Designing a minibinder against an Enterobacter EAL domain protein

The target is an EAL domain-containing protein from the Enterobacter cloacae complex. Its site combines a largely nonpolar helical surface with an exposed strand edge. The 64-residue binder lays a helix against the former and pairs a strand with the latter.

Target sequence: MSKAEQRHLHATLVRLKEAGWQIWLDDLTRELAEAFARLALPLDGVKIDRSALRERAPLAPFVQEVRAGIAQSILIEGIENSRDLARARTSGAQSGQGFLWPESRTDARVTL

Starting binder: MSESDREDVRVVARLIARLLKSSGVSPRRVLTLRKPPAGEDGDESSSRVVTVDPDDDELRIRVR

Predicted complex (target, then binder):
């Protein structure tokens, strides 16, 4: 992606924020994190993909890197059981989503 | 969503698709945009999910 394209992406997101939209990056994986950190987009939040809960690598350092480089508000996707919940609660993320909650709340943000 | 906002979403989606294609990744969801309602009804917030396919230039915008 060229520098001009990066500036255009950033400016366009700023316009959407000025129009009143809150902007969340979805499905962030460890593999994509460095690319998005380099772009420094004006994001309101990030939803970390469920794959982060399934990998052996510690979740808390990843959440810290995302907060430092990508966005302040962090939600963990794919919380399906009590082990997932425990990992998410100790990660430093503010909220979670997943099938652990009743069907009416599966897509709802849950405070961690 | 205004026509101006829709055009801005299209620009964002095209640029993100180029990023994802160069990274070899094919995510289904990329962005959620959320706008609180003007009123105080709480449950009437507007939500748009932007889905990008790196092998396809078409955008899919879902209204929640």
């Amino acid at each position: 992606m060229s520098k001009a394209e990066q500036r255009h992406l950033h400016a366009t997101l700023v316009r959407l924020k000025e129009a009143g939209w809150q902007i969340w990056l979805d499905d962030l994986t460890r593999e994509l994190a460095e690319a998005f950190a380099r772009l420094a987009l004006p994001l309101d939040g990030v939803k970390i993909d469920r794959s982060a809960l399934r990998e052996r690598a510690p979740l808390a350092p990843f959440v810290q890197e995302v907060r430092a480089g990508i966005a302040q508000s962090i939600l963990i996707e794919g919380i399906e059981n009590s082990r997932d919940l425990a990992r998410a609660r100790t990660s430093g993320a503010q909220s979670g989503q997943g099938f652990l909650w009743p069907e009416s709340r599966t897509d709802a943000r849950v405070t961690l | 969503m205004s026509e101006s906002d829709r055009e801005d979403v299209r620009v964002v989606a095209r640029l993100i698709a180029r990023l994802l294609k160069s990274s070899g990744v094919s995510p289904r969801r990329v962005l959620t945009l959320r706008k609180p309602p003007a009123g105080e009804d709480g449950d009437e917030s507007s939500s748009r999910v932007v889905t990008v396919d790196p092998d396809d230039d078409e955008l899919r915008i879902r209204v929640r």

All structures and outcomes here are computed predictions, not measurements. Each round mutates the working design, the best binder so far, and is compared with it.

Round 1. The binder bearing D8L/L19F/R34T is predicted to hold the target about as well as the working design, which stays unchanged. On the binder's helix, Phe19 extends beyond the target's Phe36 to Met1, Ala35 and Leu39, while position 8 trades a salt bridge with target Arg15 for packing. Thr34 preserves the strand pairing. Contacts lost elsewhere may offset the added packing.

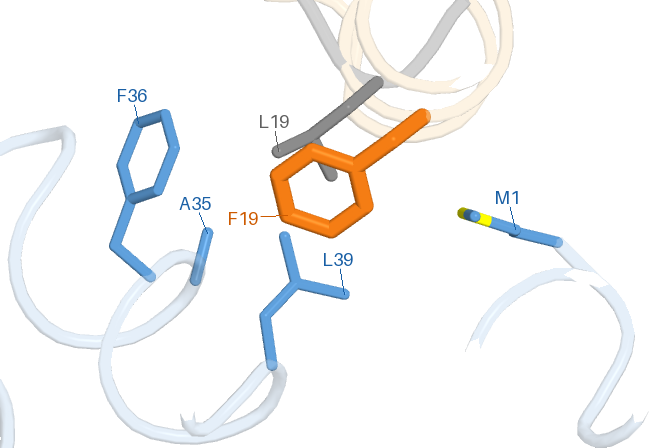
L19F beside target Met1, Ala35, Phe36 and Leu39, with the old side chain gray, the new one orange and target residues blue. Each close-up shows one of several predicted models, with close polar atoms joined by dashes; the text follows the consensus of the predictions, so the two can differ.

Round 2. For D5I/V11E/L19R, the prediction is a large loss of affinity. The binder's Ile5 cannot keep aspartate's hydrogen bond to target Trp21. Its Arg19 leaves target Phe36 and brings positive charge near target Arg38, probably a poor fit for this nonpolar patch. A new hydrogen bond from Glu11 to target His8 does not compensate.

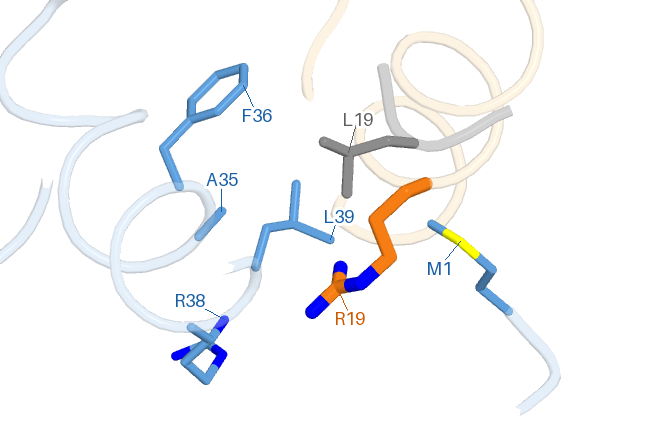
L19R with target Phe36, Arg38 and Leu39.

Round 3. In this model, L20I/R29K/K35R appears to weaken binding. In a binder loop, Lys29 scarcely reaches target Asp26, with which arginine forms a salt bridge. The binder's Arg35 retains the hydrogen bond to target Ala19's backbone but loses Gly20, while its Ile20 adds target Phe36. Preserving charge may not suffice when reach and shape change.

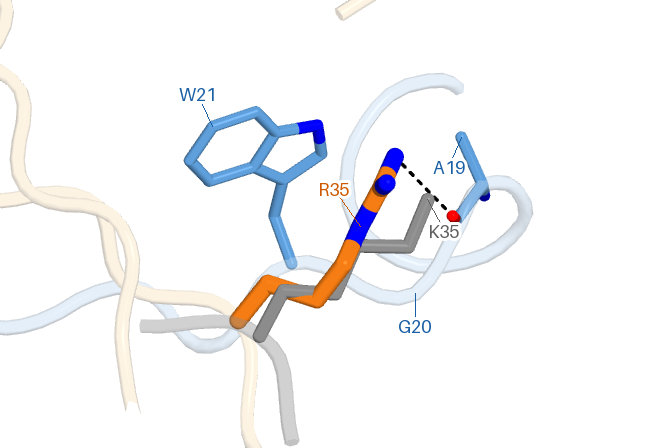
K35R with target Ala19, Gly20 and Trp21.

Round 4. The binder bearing V11I/L33Y/S46L is expected to bind less well. Its Ile11 keeps the same partners, and Leu46 finds no lasting one. On the binder's pairing strand, Tyr33 exchanges target Trp21 for Leu16, suggesting that the larger ring sits differently between the target's helix and strand.

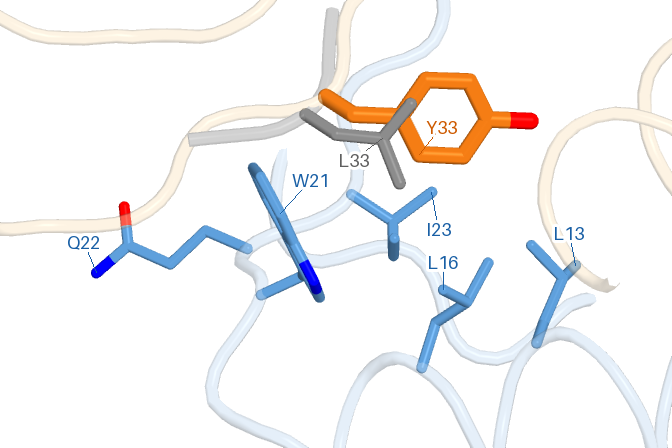
L33Y with target Leu16, Trp21 and Ile23.

Round 5. D5V/L15N/S46V gives a large predicted loss of affinity. The binder's Leu15 lies against target Glu5, His8 and Leu9; the polar Asn15 keeps only Leu9 of these, though it adds Met1. Valine at position 5 forfeits the hydrogen bond to target Trp21, and Val46 makes no persistent contact. Both ends of the binder's helical grip may suffer.

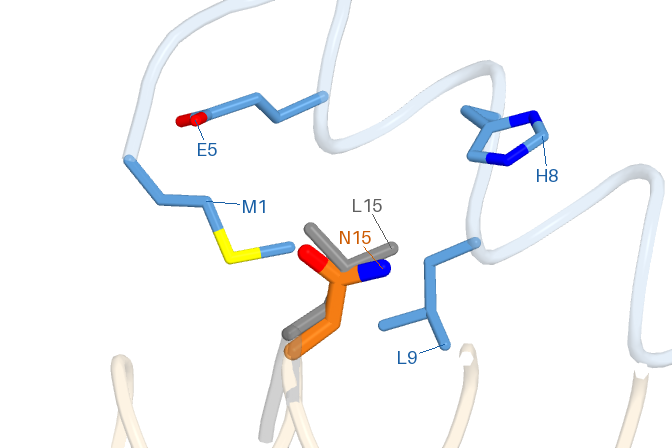
L15N with target Met1, Glu5, His8 and Leu9.

Round 6. In this model, L20Y/V25L/T32Q leaves binding about the same, and is not adopted. The binder's Tyr20 hydrogen-bonds to the target backbone from Asp26 to Leu28, and its Leu25 adds target Thr29. Gln32 shifts a side-chain hydrogen bond from target Asp26 to Arg109. Meanwhile, binder Leu15, Ile16 and Leu31 lose some packing, perhaps cancelling the gains.

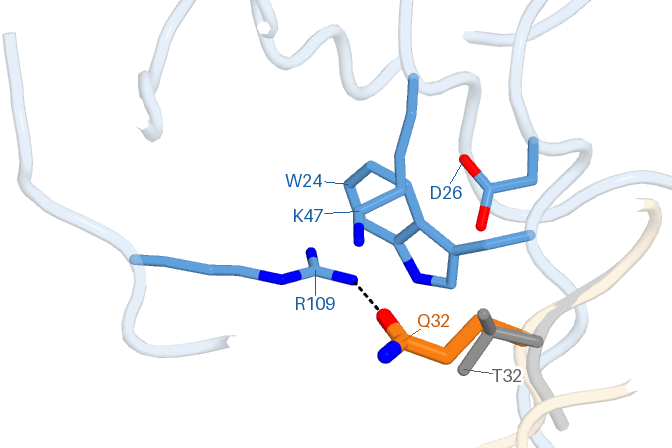
T32Q with target Trp24, Asp26 and Arg109.

Round 7. The binder bearing V11G/L15Y/L31Y is predicted to attach more weakly, in a shifted pose. Its Tyr15 keeps leucine's partners, but Gly11 loses target His8 and Thr12, and Tyr31 loses target Leu25. Glycine offers no side chain for packing and may also loosen the helix.

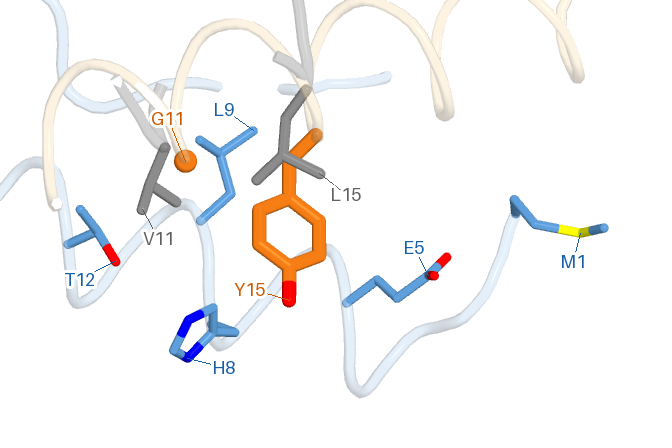
L15Y and V11G with target Glu5, His8, Leu9 and Thr12.

Round 8. For D8W/R34E/R48S, the predicted outcome is a large loss of affinity. The binder's Glu34 turns a like-charge encounter with target Arg109 into a salt bridge. However, its Trp8 gives up the bridge to target Arg15, and Ser48, on the second strand, hardly reaches target Trp21. Leucine also loses that bridge in round 1, so tryptophan's bulk or the uncovering of Trp21 seems a likelier cause.

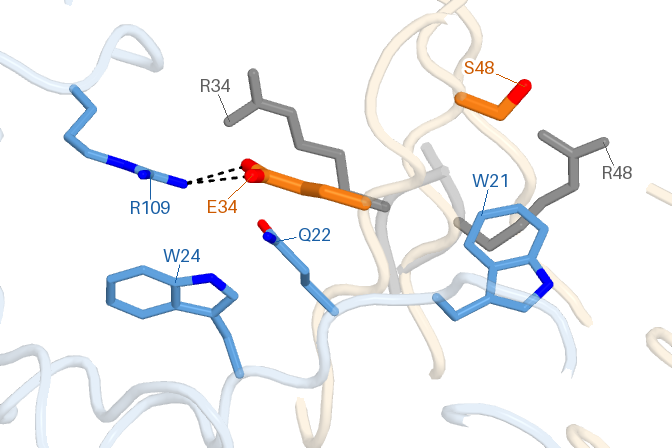
R34E and R48S with target Trp21, Gln22 and Arg109.

Round 9. In this model, D5A/T32Q/K35N appears to impair binding. The binder's Gln32 retains its hydrogen bonds to target Trp24 and Asp26. The shorter Ala5 and Asn35 lose hydrogen bonds to target Trp21 and the Ala19 backbone, respectively, which plausibly loosens the hold on this end of the site.

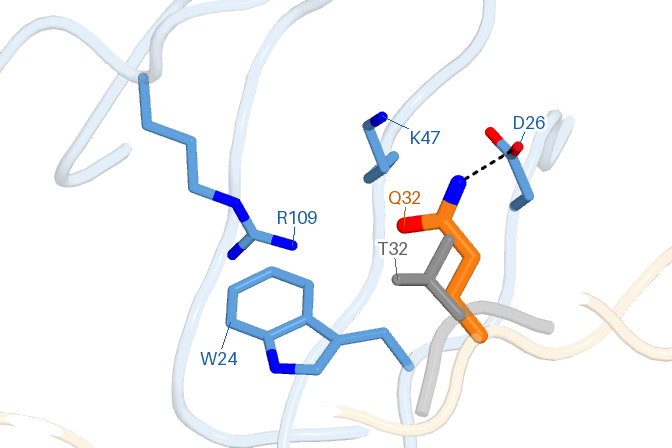
T32Q with target Trp24 and Asp26.

Round 10. The binder bearing D8L/V11T/S46E is predicted to bind better, and becomes the working design. Its Leu8 lies against target Thr12, Arg15 and Leu16, Thr11 keeps valine's partners, and Glu46 packs against target Trp21, which serine only grazes. Binder Arg28 also gains hydrogen bonds to the backbone of target Asp26 and Asp27. Fuller coverage may help, but no single mutation can take the credit.

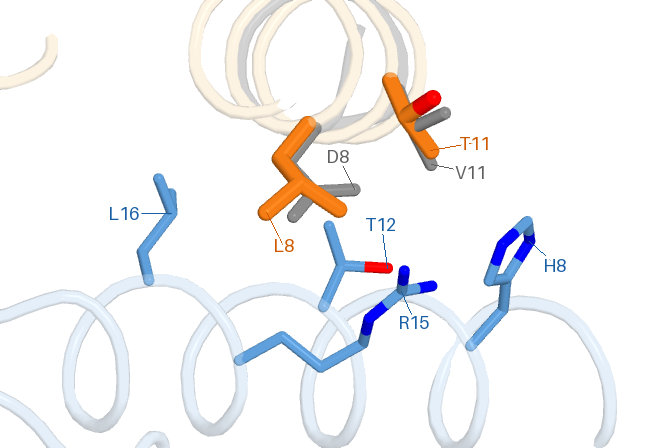
D8L and V11T with target His8, Thr12, Arg15 and Leu16.

Round 11. D5A/L20Y/K35N brings a large predicted drop in affinity. The binder's Tyr20 again bonds to the backbone of target Asp26 and Asp27, but its Arg28 stops doing so. Ala5 and Asn35 lose the same hydrogen bonds as in round 9. Since L20Y also appears in the neutral round 6, suspicion falls on this pair.

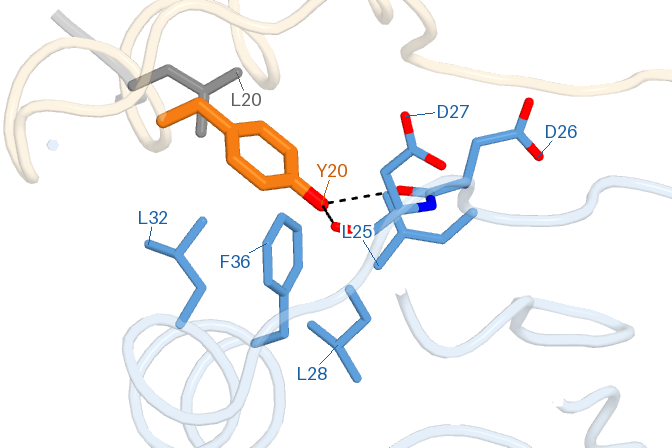
L20Y with target Asp26, Asp27, Leu32 and Phe36.

Round 12. In this model, D5K/L31M/V49I leaves the binder far worse at binding. No reliable placement emerges, so new contacts cannot explain the result. The mutations reverse the charge of a side chain bonded to target Trp21, replace the leucine resting on target Leu25, and enlarge a peripheral valine.

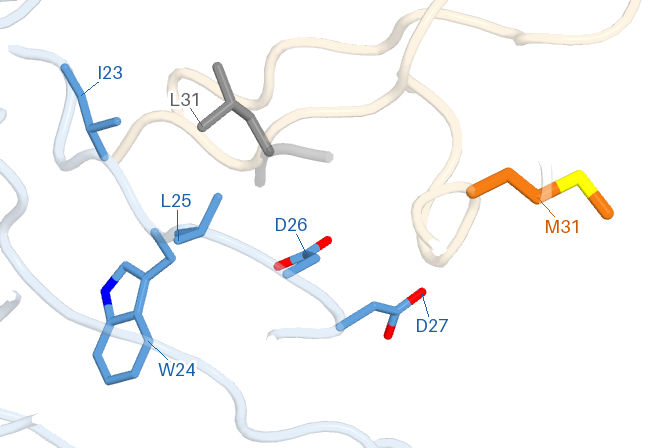
L31M, laid onto the working design's pose, with target Trp24, Leu25 and Asp26.

Round 13. The binder bearing L15A/L31A/R48L is expected to bind far more weakly. Its Ala15 retains only target Leu9, and Ala31 loses target Leu25, while Leu48 still meets target Trp21. Shortening the two leucines probably leaves gaps along both the binder's helix and its strand.

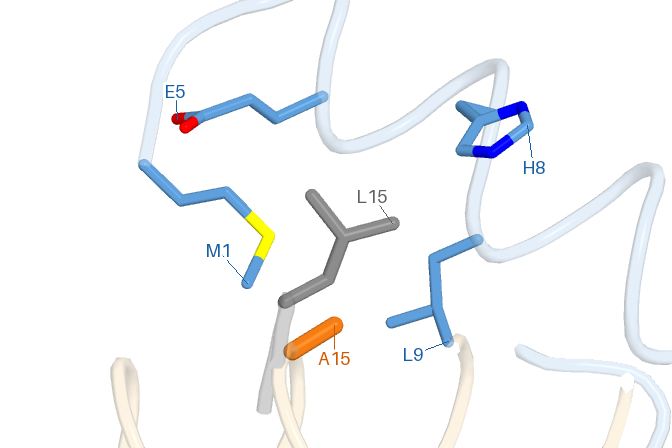
L15A with target Glu5, His8 and Leu9.

Round 14. For L15E/L20N/L31F, the prediction is a steep loss of affinity. The binder's Phe31 reaches past target Leu25 to Leu41 and Leu43. Yet its Glu15 keeps only target Leu9, and Asn20 loses target Leu32. Polar groups on the helix's nonpolar face likely cost more than the ring supplies.

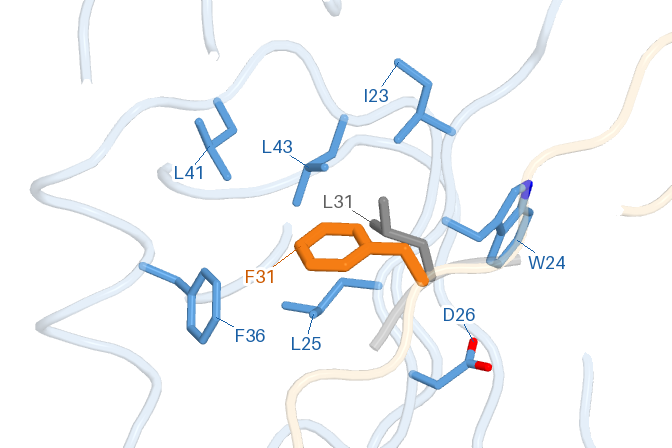
L31F with target Leu25, Leu41 and Leu43.

Round 15. In this model, T11E/R34K/K35A appears to weaken binding greatly. The binder's Lys34 preserves pairing with target Gln22, but its Ala35 loses target Ala19 and Gly20. Glu11 hydrogen-bonds to target His8, as in round 2, again in a much poorer design. Either the glutamate or the missing lysine could be responsible.

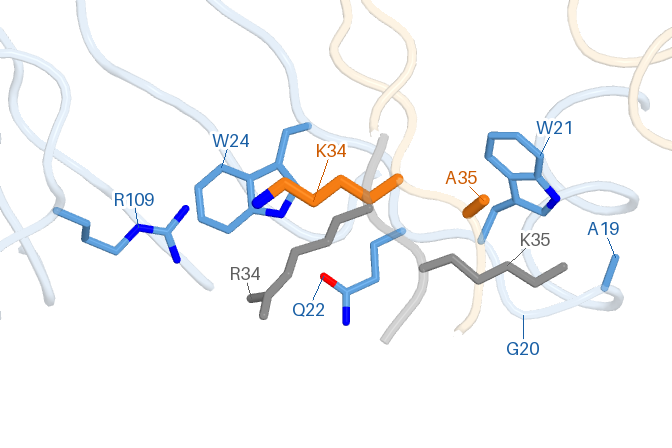
R34K and K35A with target Ala19, Gly20, Trp21 and Gln22.

Round 16. The binder bearing V12I/L31K/L33E is predicted to bind far worse, and the model cannot position it with confidence. Charges replace the strand leucines facing target Leu25, Trp21 and Ile23, and burying them would presumably be costly. The binder's Ile12 also adds bulk opposite target Leu9, Thr12 and Leu13.

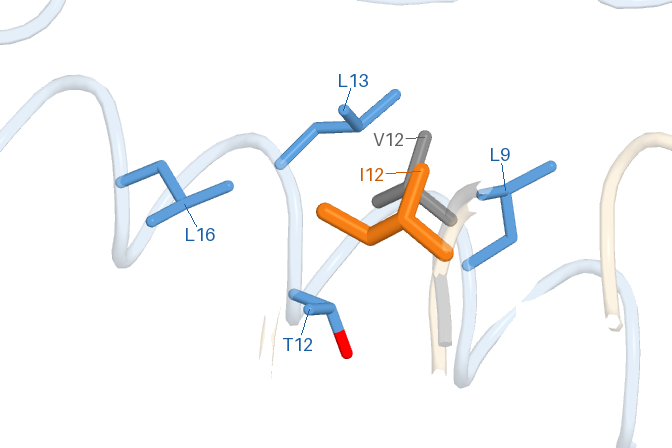
V12I with target Leu9, Thr12 and Leu13.

Round 17. V12A/L19F/R34T yields a predicted gain of affinity and is carried forward. The binder's Phe19 covers target Met1, Ala35, Phe36 and Leu39, and its Thr34 adds a side-chain hydrogen bond to target Gln22. Ala12 makes little contact, but binder Ile16 and Leu20 now reach target Phe36, perhaps because the helix settles differently. L19F and R34T also appear in the neutral round 1, so any benefit may depend on the accompanying residues.

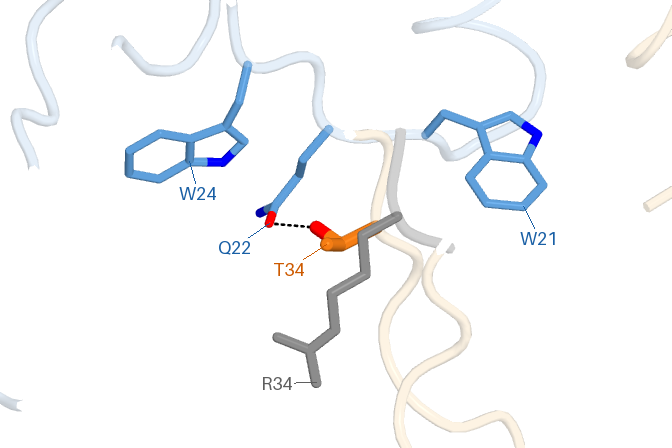
R34T with target Trp21, Gln22 and Trp24.

The best design overall carries D8L/V11T/V12A/L19F/R34T/S46E. It is predicted to bind better than the starting binder, with a confidently modelled interface.

Final binder: MSESDRELVRTAARLIARFLKSSGVSPRRVLTLTKPPAGEDGDESESRVVTVDPDDDELRIRVR

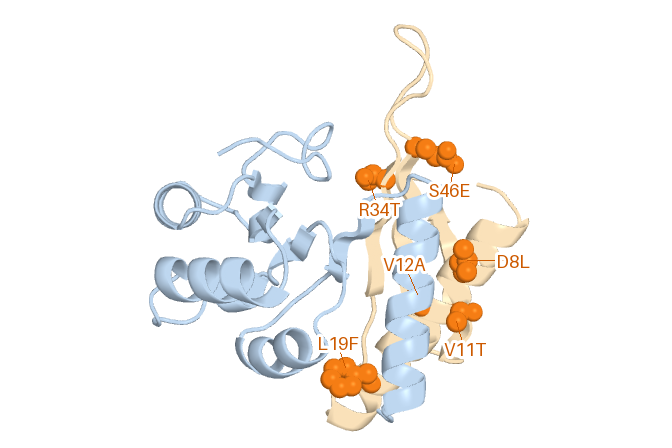
The final complex, with the target pale blue, the binder pale orange and the side chains that differ from the start as orange spheres.

The predictions favor a mostly nonpolar binder helix: Leu8 against target Thr12, Arg15 and Leu16, Leu15 against target His8 and Leu9, and Ile16, Phe19 and Leu20 around target Phe36. Small side chains are accommodated at binder positions 11 and 12, as threonine and alanine. The binder's strand pairs through residues 30, 32 and 34 with target Asp26, Trp24 and Gln22, with threonines at 32 and 34 adding hydrogen bonds and leucines kept at 31 and 33.

Around target Trp21, the predictions favor the binder's hydrogen-bonding Asp5 and Lys35, with Glu46 and Arg48 providing cover. At the margins, binder Arg18 and Arg29 meet acidic target residues. They disfavor replacing Asp5, Leu15, Leu31 or Lys35, and putting charge at binder positions 11, 15, 19, 31 or 33. Because mutations always come in groups, these preferences remain inferences, best supported where a pattern recurs.